Designing a minibinder against Lachancea LALA0S01e03532g1_1

The target is the Lachancea protein LALA0S01e03532g1_1, with this sequence: MSTCGLKLSTLLRGSRSNVLGIGTDIVHLPRFAKLMARDASIKDMRTNERVLSKFMHTVELSKLQRMREERYQEKALVQFVAGVWATKEAVYKSLSSRLDHDKTALPPAKYIYTQLCYKTNDSNGSPKVVIDPKLANVYPNFKQDFIEKTEFLLSLSHDDSYLVSFVCHVSV

The starting binder, a 67-residue minibinder, is: GKSRYSAFILINKKKRKSMGLLFDTENKEIAALAIIDLDTKEEMQLPDAPTEENRKIAEKIIKDFLS

Here is the predicted structure of the unmutated complex.
Amino acid sequence: MSTCGLKLSTLLRGSRSNVLGIGTDIVHLPRFAKLMARDASIKDMRTNERVLSKFMHTVELSKLQRMREERYQEKALVQFVAGVWATKEAVYKSLSSRLDHDKTALPPAKYIYTQLCYKTNDSNGSPKVVIDPKLANVYPNFKQDFIEKTEFLLSLSHDDSYLVSFVCHVSV
Amino acid sequence: GKSRYSAFILINKKKRKSMGLLFDTENKEIAALAIIDLDTKEEMQLPDAPTEENRKIAEKIIKDFLS
């Protein structure tokens, strides 16, 4: 039923807009924690890394490993992983909702989740998305048409029950 | 260029919805917003351009969200 909303947002885009697309996502944290705990991969570090590497960038996987080594509580680990997931979903939606290009030829979702960008924090501790500066030129048309001279703005909010992401893909 | 946009999330647990809002600090206008249902994850992406018509639509949607 969201087809009407997608068409409305694209019909109302103005010529002076620097916003190329937007996306949002939500994670129910207790349910997400149960899924992570019940998966045998959480108890097996190699299997856990194999599952998470399907949607996490190596920078994010390295951070998760450091948090484990520093003995962060399970809630904090779950919240971090949920934040990465919700952010990547919102990034993908911000790309797939653009109308200034044919629906098109986005790279596979795994590429967008694991290679294109990573979630980190700025010097003030605020969450941000960084387009990987070492991004290989595997999809040169995508890089030229969708990524160059753009950035992803991120807002992330959570309580004990929910984590919500809001991503805006903007030209610079 | 830095700080042209401010992005916010508002959560309304009573209405069971969350709103993402992008504010254009240069033009002092709402540049984009999205609403997602906390339970179903259904989303509505609404106008992202700073036109007079889009601003009025966004203001009505925000008022309804906060009411």

None of the binders here has been made or tested, and their structures and binding effects are all computed predictions.

What happens if the starting binder, our first reference, receives Lys41→Leu and Asp48→Asn? Lys41 lies against target Ile26 and hydrogen-bonds to its backbone, while Asp48, in a loop, meets target Ser17 and Val19. The modelled interface deteriorates sharply. Leu41 still touches Ile26, but its side chain cannot hydrogen-bond, and Asn48 switches to target Leu12. Either replacement could be responsible, and neither is kept.

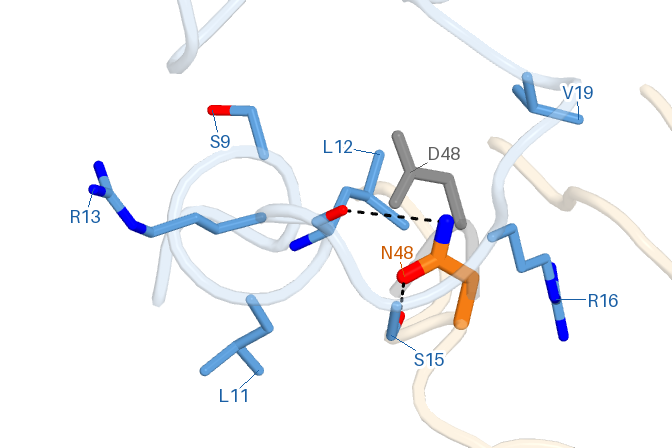
Asp48→Asn near target Leu12, Arg13 and Val19, with the old side chain gray, the new one orange and the target's residues blue. Throughout, dashed lines are the polar contacts of just the one model drawn; only those that persist from model to model count as bonds in the text.

What about Gln45→Leu, on the binder's fourth strand, where glutamine rests on target Ile22 and hydrogen-bonds to its backbone? This candidate is predicted to strengthen binding and becomes the reference. Leucine gives up the hydrogen bond but stays against Ile22, which binder Pro47 now also reaches. A nonpolar neighbor probably suits that isoleucine well enough to outweigh the lost bond.

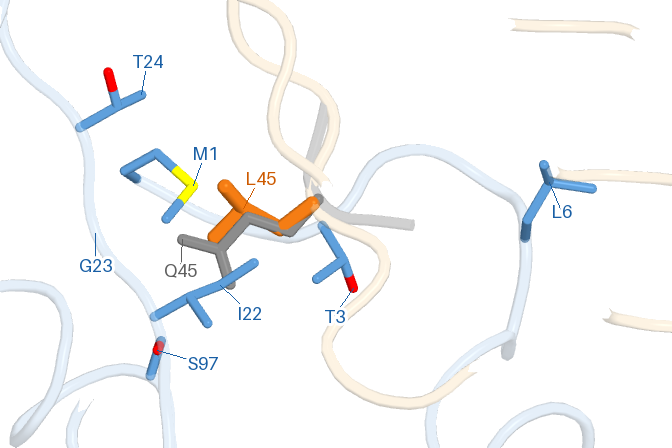
Gln45→Leu with target Leu6, Ile22 and Thr24.

How does Glu43→Thr fare on the same strand, given that the glutamate forms a salt bridge with target Lys93? It is expected to hurt, and is dropped. Thr43 touches and hydrogen-bonds to target Thr24, but the binder shifts, and its Ala34 loses contact with that threonine. A short, neutral side chain seems a poor substitute for the charge pair.

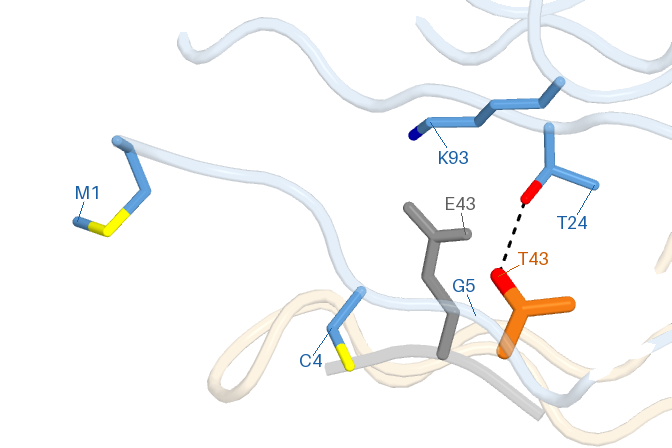
Glu43→Thr beside target Thr24 and Lys93.

What if Glu43→Tyr comes with Leu45→Met, changing the binder's partners for target Lys93 and Ile22? By the model, this candidate is much less likely to bind. Met45 keeps the Ile22 contact, whereas Tyr43 only grazes target Thr24 and Lys93. The missing salt bridge is the likelier cause, although the methionine may contribute.

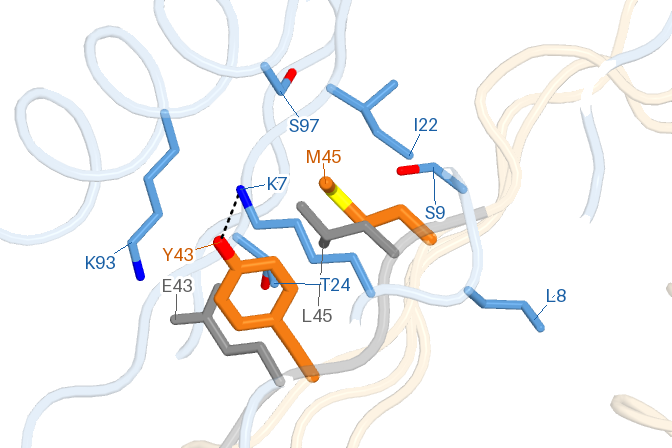
Leu45→Met and Glu43→Tyr with target Leu8, Ile22, Thr24 and Lys93.

And if Glu43→Tyr, again replacing the partner of target Lys93, is paired with Ile11→Gln on the first strand, where isoleucine lightly brushes target Ser157 and Val164? The pair is computed to be strongly unfavorable. The binder cannot be placed reliably on the target, so there are no new contacts to interpret. Losing the acid may matter again, but its share cannot be separated.

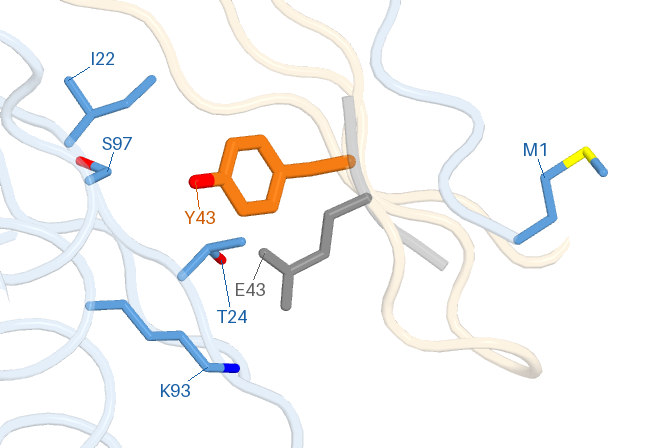
Glu43→Tyr near target Ile22, Thr24 and Lys93.

What does Pro47→Ala do in the binder loop where proline rests against target Ser9 and Ile22? Predicted binding is about the same, and the reference keeps its proline. Ala47 makes only glancing contact with target Leu11, Leu12 and Val19, which suggests that the proline's contacts contribute little.

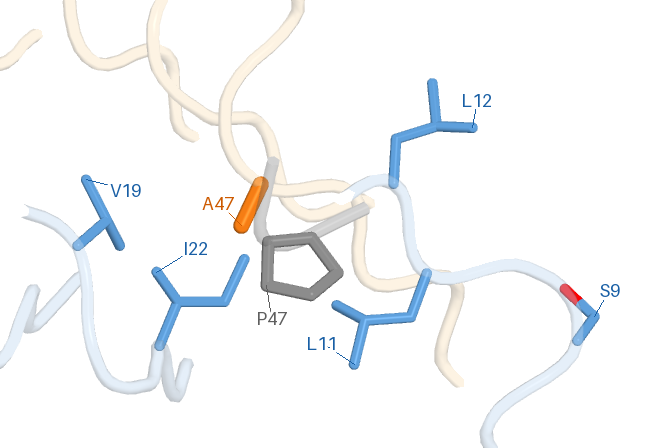
Pro47→Ala among target Ser9, Leu11, Leu12, Val19 and Ile22.

What comes of Ala31→Ile on the third strand, where the binder's alanine scarcely reaches target Val19? The modelled interface deteriorates, so alanine stays. Ile31 does settle against Val19, while target Phe166 loses binder Leu22 and gains binder Ala7. The added bulk may disturb packing across the sheet, at a cost greater than the new contact repays.

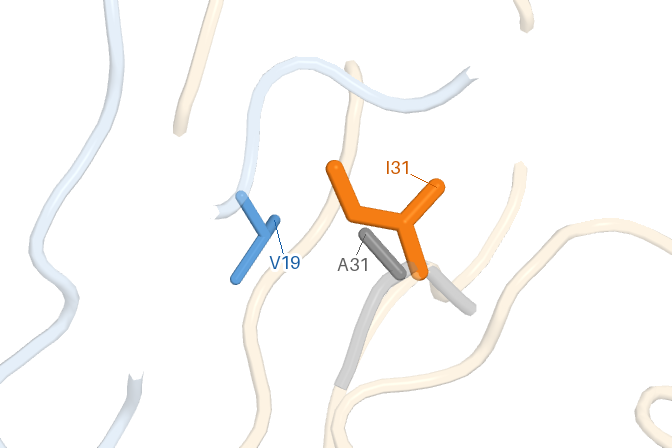
Ala31→Ile next to target Val19.

How does the binder respond to Leu21→Lys together with Glu43→Ala? Leu21, on the second strand, just skims target Phe166, and Glu43 pairs with target Lys93. The combination is predicted to weaken binding greatly, and no dependable bound arrangement emerges. Removing the salt bridge and putting a charge near an aromatic ring are both plausible costs.

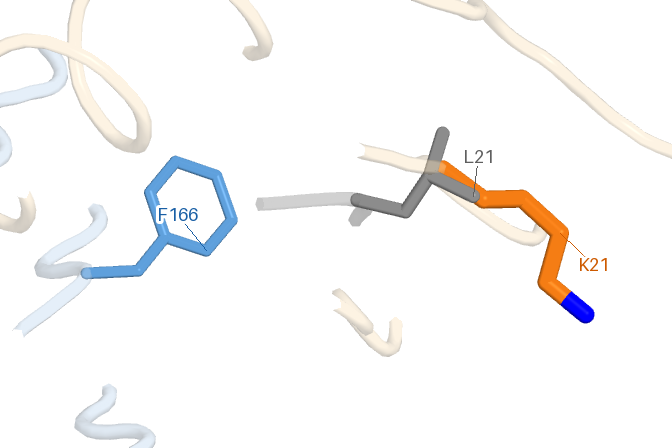
Leu21→Lys near target Phe166, with the candidate superimposed on the reference's pose.

What if Leu21→Phe and Leu45→Val replace the binder leucines at the edge of target Phe166 and against target Ile22, respectively? This is expected to hurt badly. Phe21 still hardly meets Phe166, and Val45 lies against target Lys7, Leu8 and Leu11 instead of Ile22. The binder moves, taking its Leu22 and Ala34 off Phe166. That lost packing may explain the result, though either replacement could have set it off.

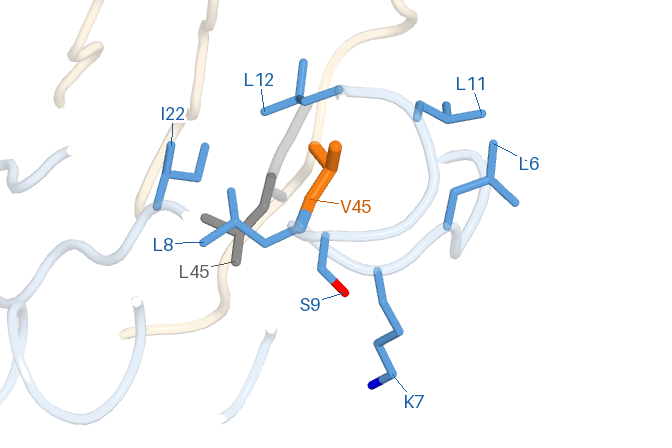
Leu45→Val with target Lys7, Leu8, Leu11 and Ile22.

What does Glu43→Ala do alone, at the position that pairs with target Lys93? It is computed to be highly unfavorable. Ala43 has only a faint contact with target Thr24, and the binder shifts so that its Lys41 comes near the similarly charged target Arg31. This replacement is thus damaging without Leu21→Lys. Every alternative tried at position 43 lacks the negative charge, so the salt bridge probably helps hold the binder in place.

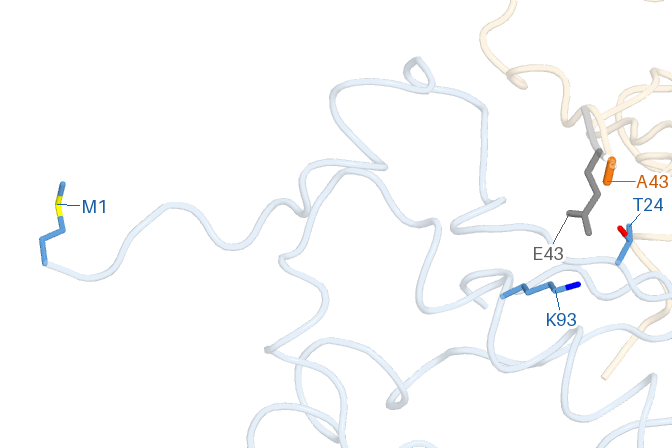
Glu43→Ala with target Met1, Thr24 and Lys93.

What follows from Lys13→Glu, in a binder loop where the lysine forms a salt bridge with target Asp159? The model makes this candidate less likely to bind. Glu13 puts a negative charge beside the aspartate, presumably turning attraction into repulsion, and lysine is retained.

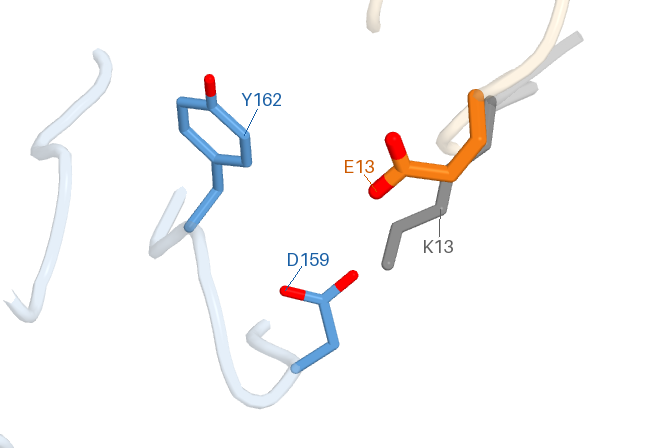
Lys13→Glu near target Asp159 and Tyr162.

How about Tyr5→Ser on the binder's first strand, where the ring lies against target Asn18, Leu153 and Val170? The modelled interface deteriorates severely. Ser5 keeps only a trace of contact with Leu153, and the binder shifts, parting its Leu22 from target Phe166. Serine is probably too small and polar to cover this largely hydrophobic patch.

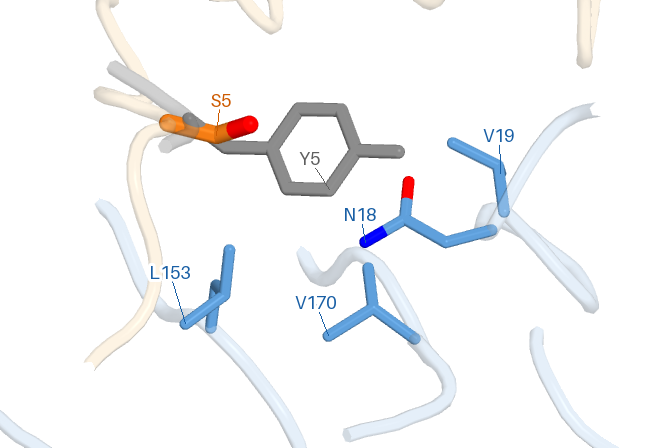
Tyr5→Ser among target Asn18, Val19, Leu153 and Val170.

What happens with Ile9→Tyr, farther along that strand, where isoleucine spans target Ser155 to Ser157 and Val164 to Phe166? Binding is predicted to weaken drastically, and the binder's position becomes uncertain. There are no reliable contacts to inspect, but a long aromatic side chain may simply not fit where isoleucine sits so closely against the target's strands.

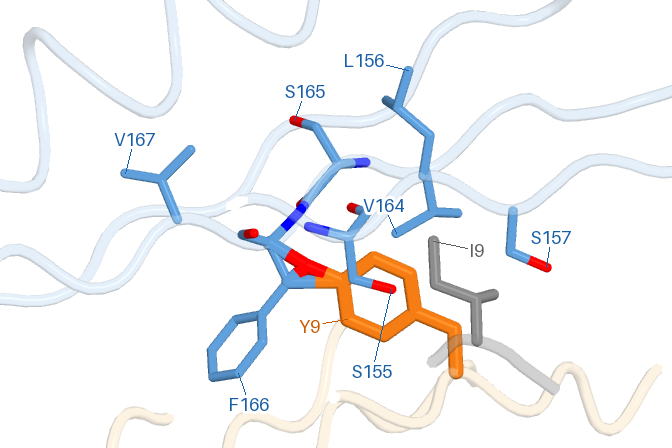
Ile9→Tyr with target Ser155 to Ser157 and Val164 to Val167.

What do Lys13→Gln and Ala49→Gly do together? Both are in binder loops, where Lys13 pairs with target Asp159 and Ala49 has no lasting target contact. The pair is computed to be unfavorable. Gln13 hydrogen-bonds to Asp159, and Gly49 brushes target Ser15 and Ser17. A neutral hydrogen bond may be worth less than the salt bridge, though glycine's flexibility could also carry a cost.

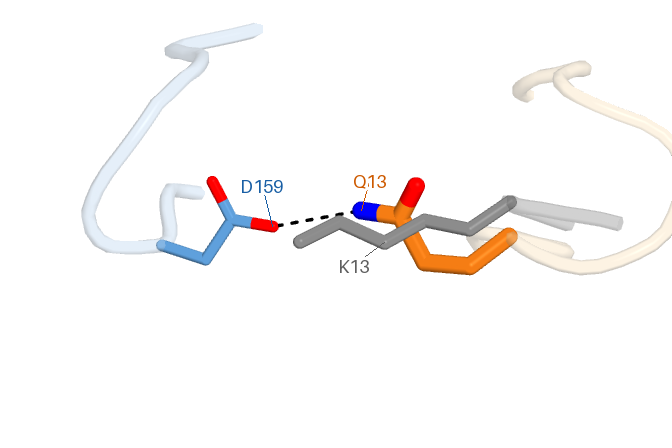
Lys13→Gln beside target Asp159.

And what of Lys13→Val alone, giving target Asp159 a nonpolar neighbor in place of its salt-bridge partner? It is expected to hurt. Val13 hardly reaches the aspartate, and binder Pro47 loses target Ile22. Candidates with acidic, neutral polar and nonpolar residues here all fall behind the reference, which points to the positive charge as the useful feature.

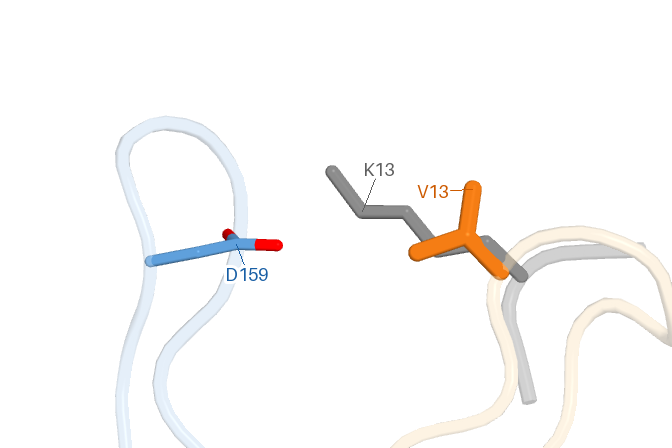
Lys13→Val beside target Asp159.

How does the binder fare with Pro50→Asp and Lys60→Glu? Pro50, in a loop, lightly touches target Leu12 and Arg16, while Lys60, on the helix, has no consistent partner on the target. The modelled interface improves, and this candidate becomes the reference. Asp50 rests against target Ser17, and Glu60 still makes no steady contact. Added negative charge may suit the target's arginine-bearing loop, but neither replacement can be credited alone.

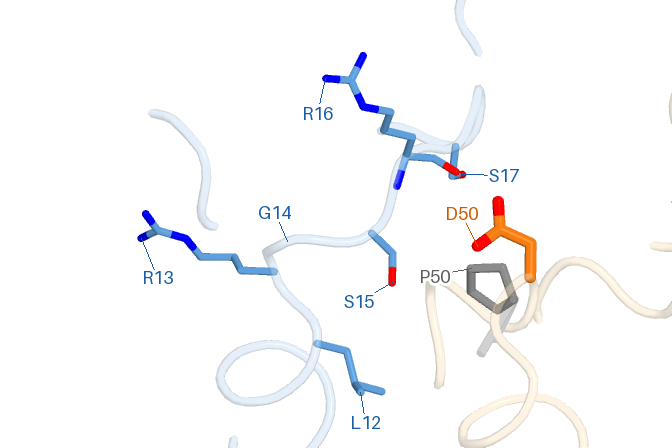
Pro50→Asp along target Leu12 to Ser17.

What does Ile36→Val do on the binder's third strand, where isoleucine lies across target Thr24, Asp25 and Ile26? Predicted binding is essentially unchanged, and isoleucine stays. Val36 keeps Thr24 and Ile26. Elsewhere, binder Asp50 gains a salt bridge with target Arg16, while binder Lys41 loses its hydrogen bond and binder Glu43 approaches the like charge of target Asp25. Such gains and losses may roughly cancel.

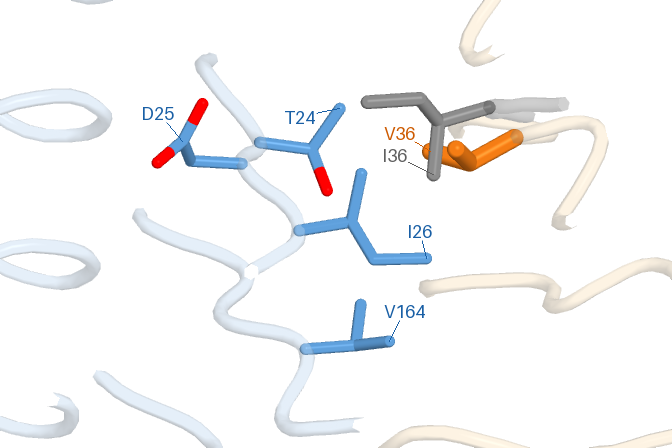
Ile36→Val with target Thr24, Asp25, Ile26 and Val164.

The best design overall carries Gln45→Leu, Pro50→Asp and Lys60→Glu. By the model, it is far more likely to bind than the starting binder, and its interface is predicted with confidence.

Its sequence is: GKSRYSAFILINKKKRKSMGLLFDTENKEIAALAIIDLDTKEEMLLPDADTEENRKIAEEIIKDFLS

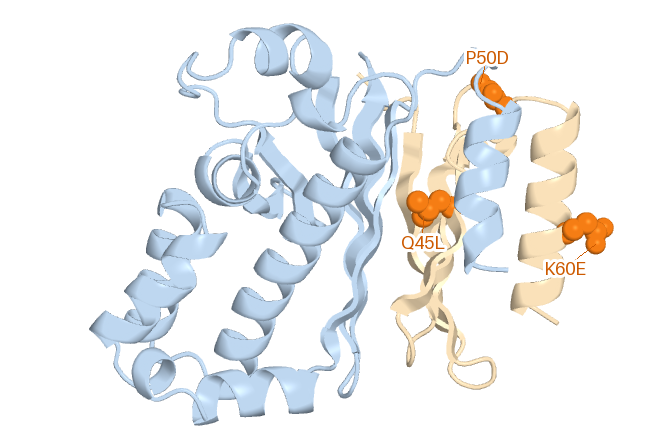
The whole final complex, with the target pale blue, the binder pale orange and the side chains that differ from the start as orange spheres.

Against this target, the predictions favor a binder sheet with closely fitted, mostly nonpolar side chains. Position 5 suits a large ring such as tyrosine over target Leu153 and Val170, and position 9 suits isoleucine against the strands bearing target Ser155 and Phe166. Binder Leu22 and Ala34 also cover Phe166 in the model, though neither was varied. At position 45, leucine is preferred to glutamine beside target Ile22.

Around that packing, the predictions favor complementary charges: binder Glu43 for target Lys93 and binder Lys13 for target Asp159, with the acids at binder positions 50 and 60 favored as a pair. They tolerate valine at 36 and alanine at 47. They argue against removing either salt bridge, shrinking binder Tyr5 to serine, or adding bulk at binder positions 9 and 31.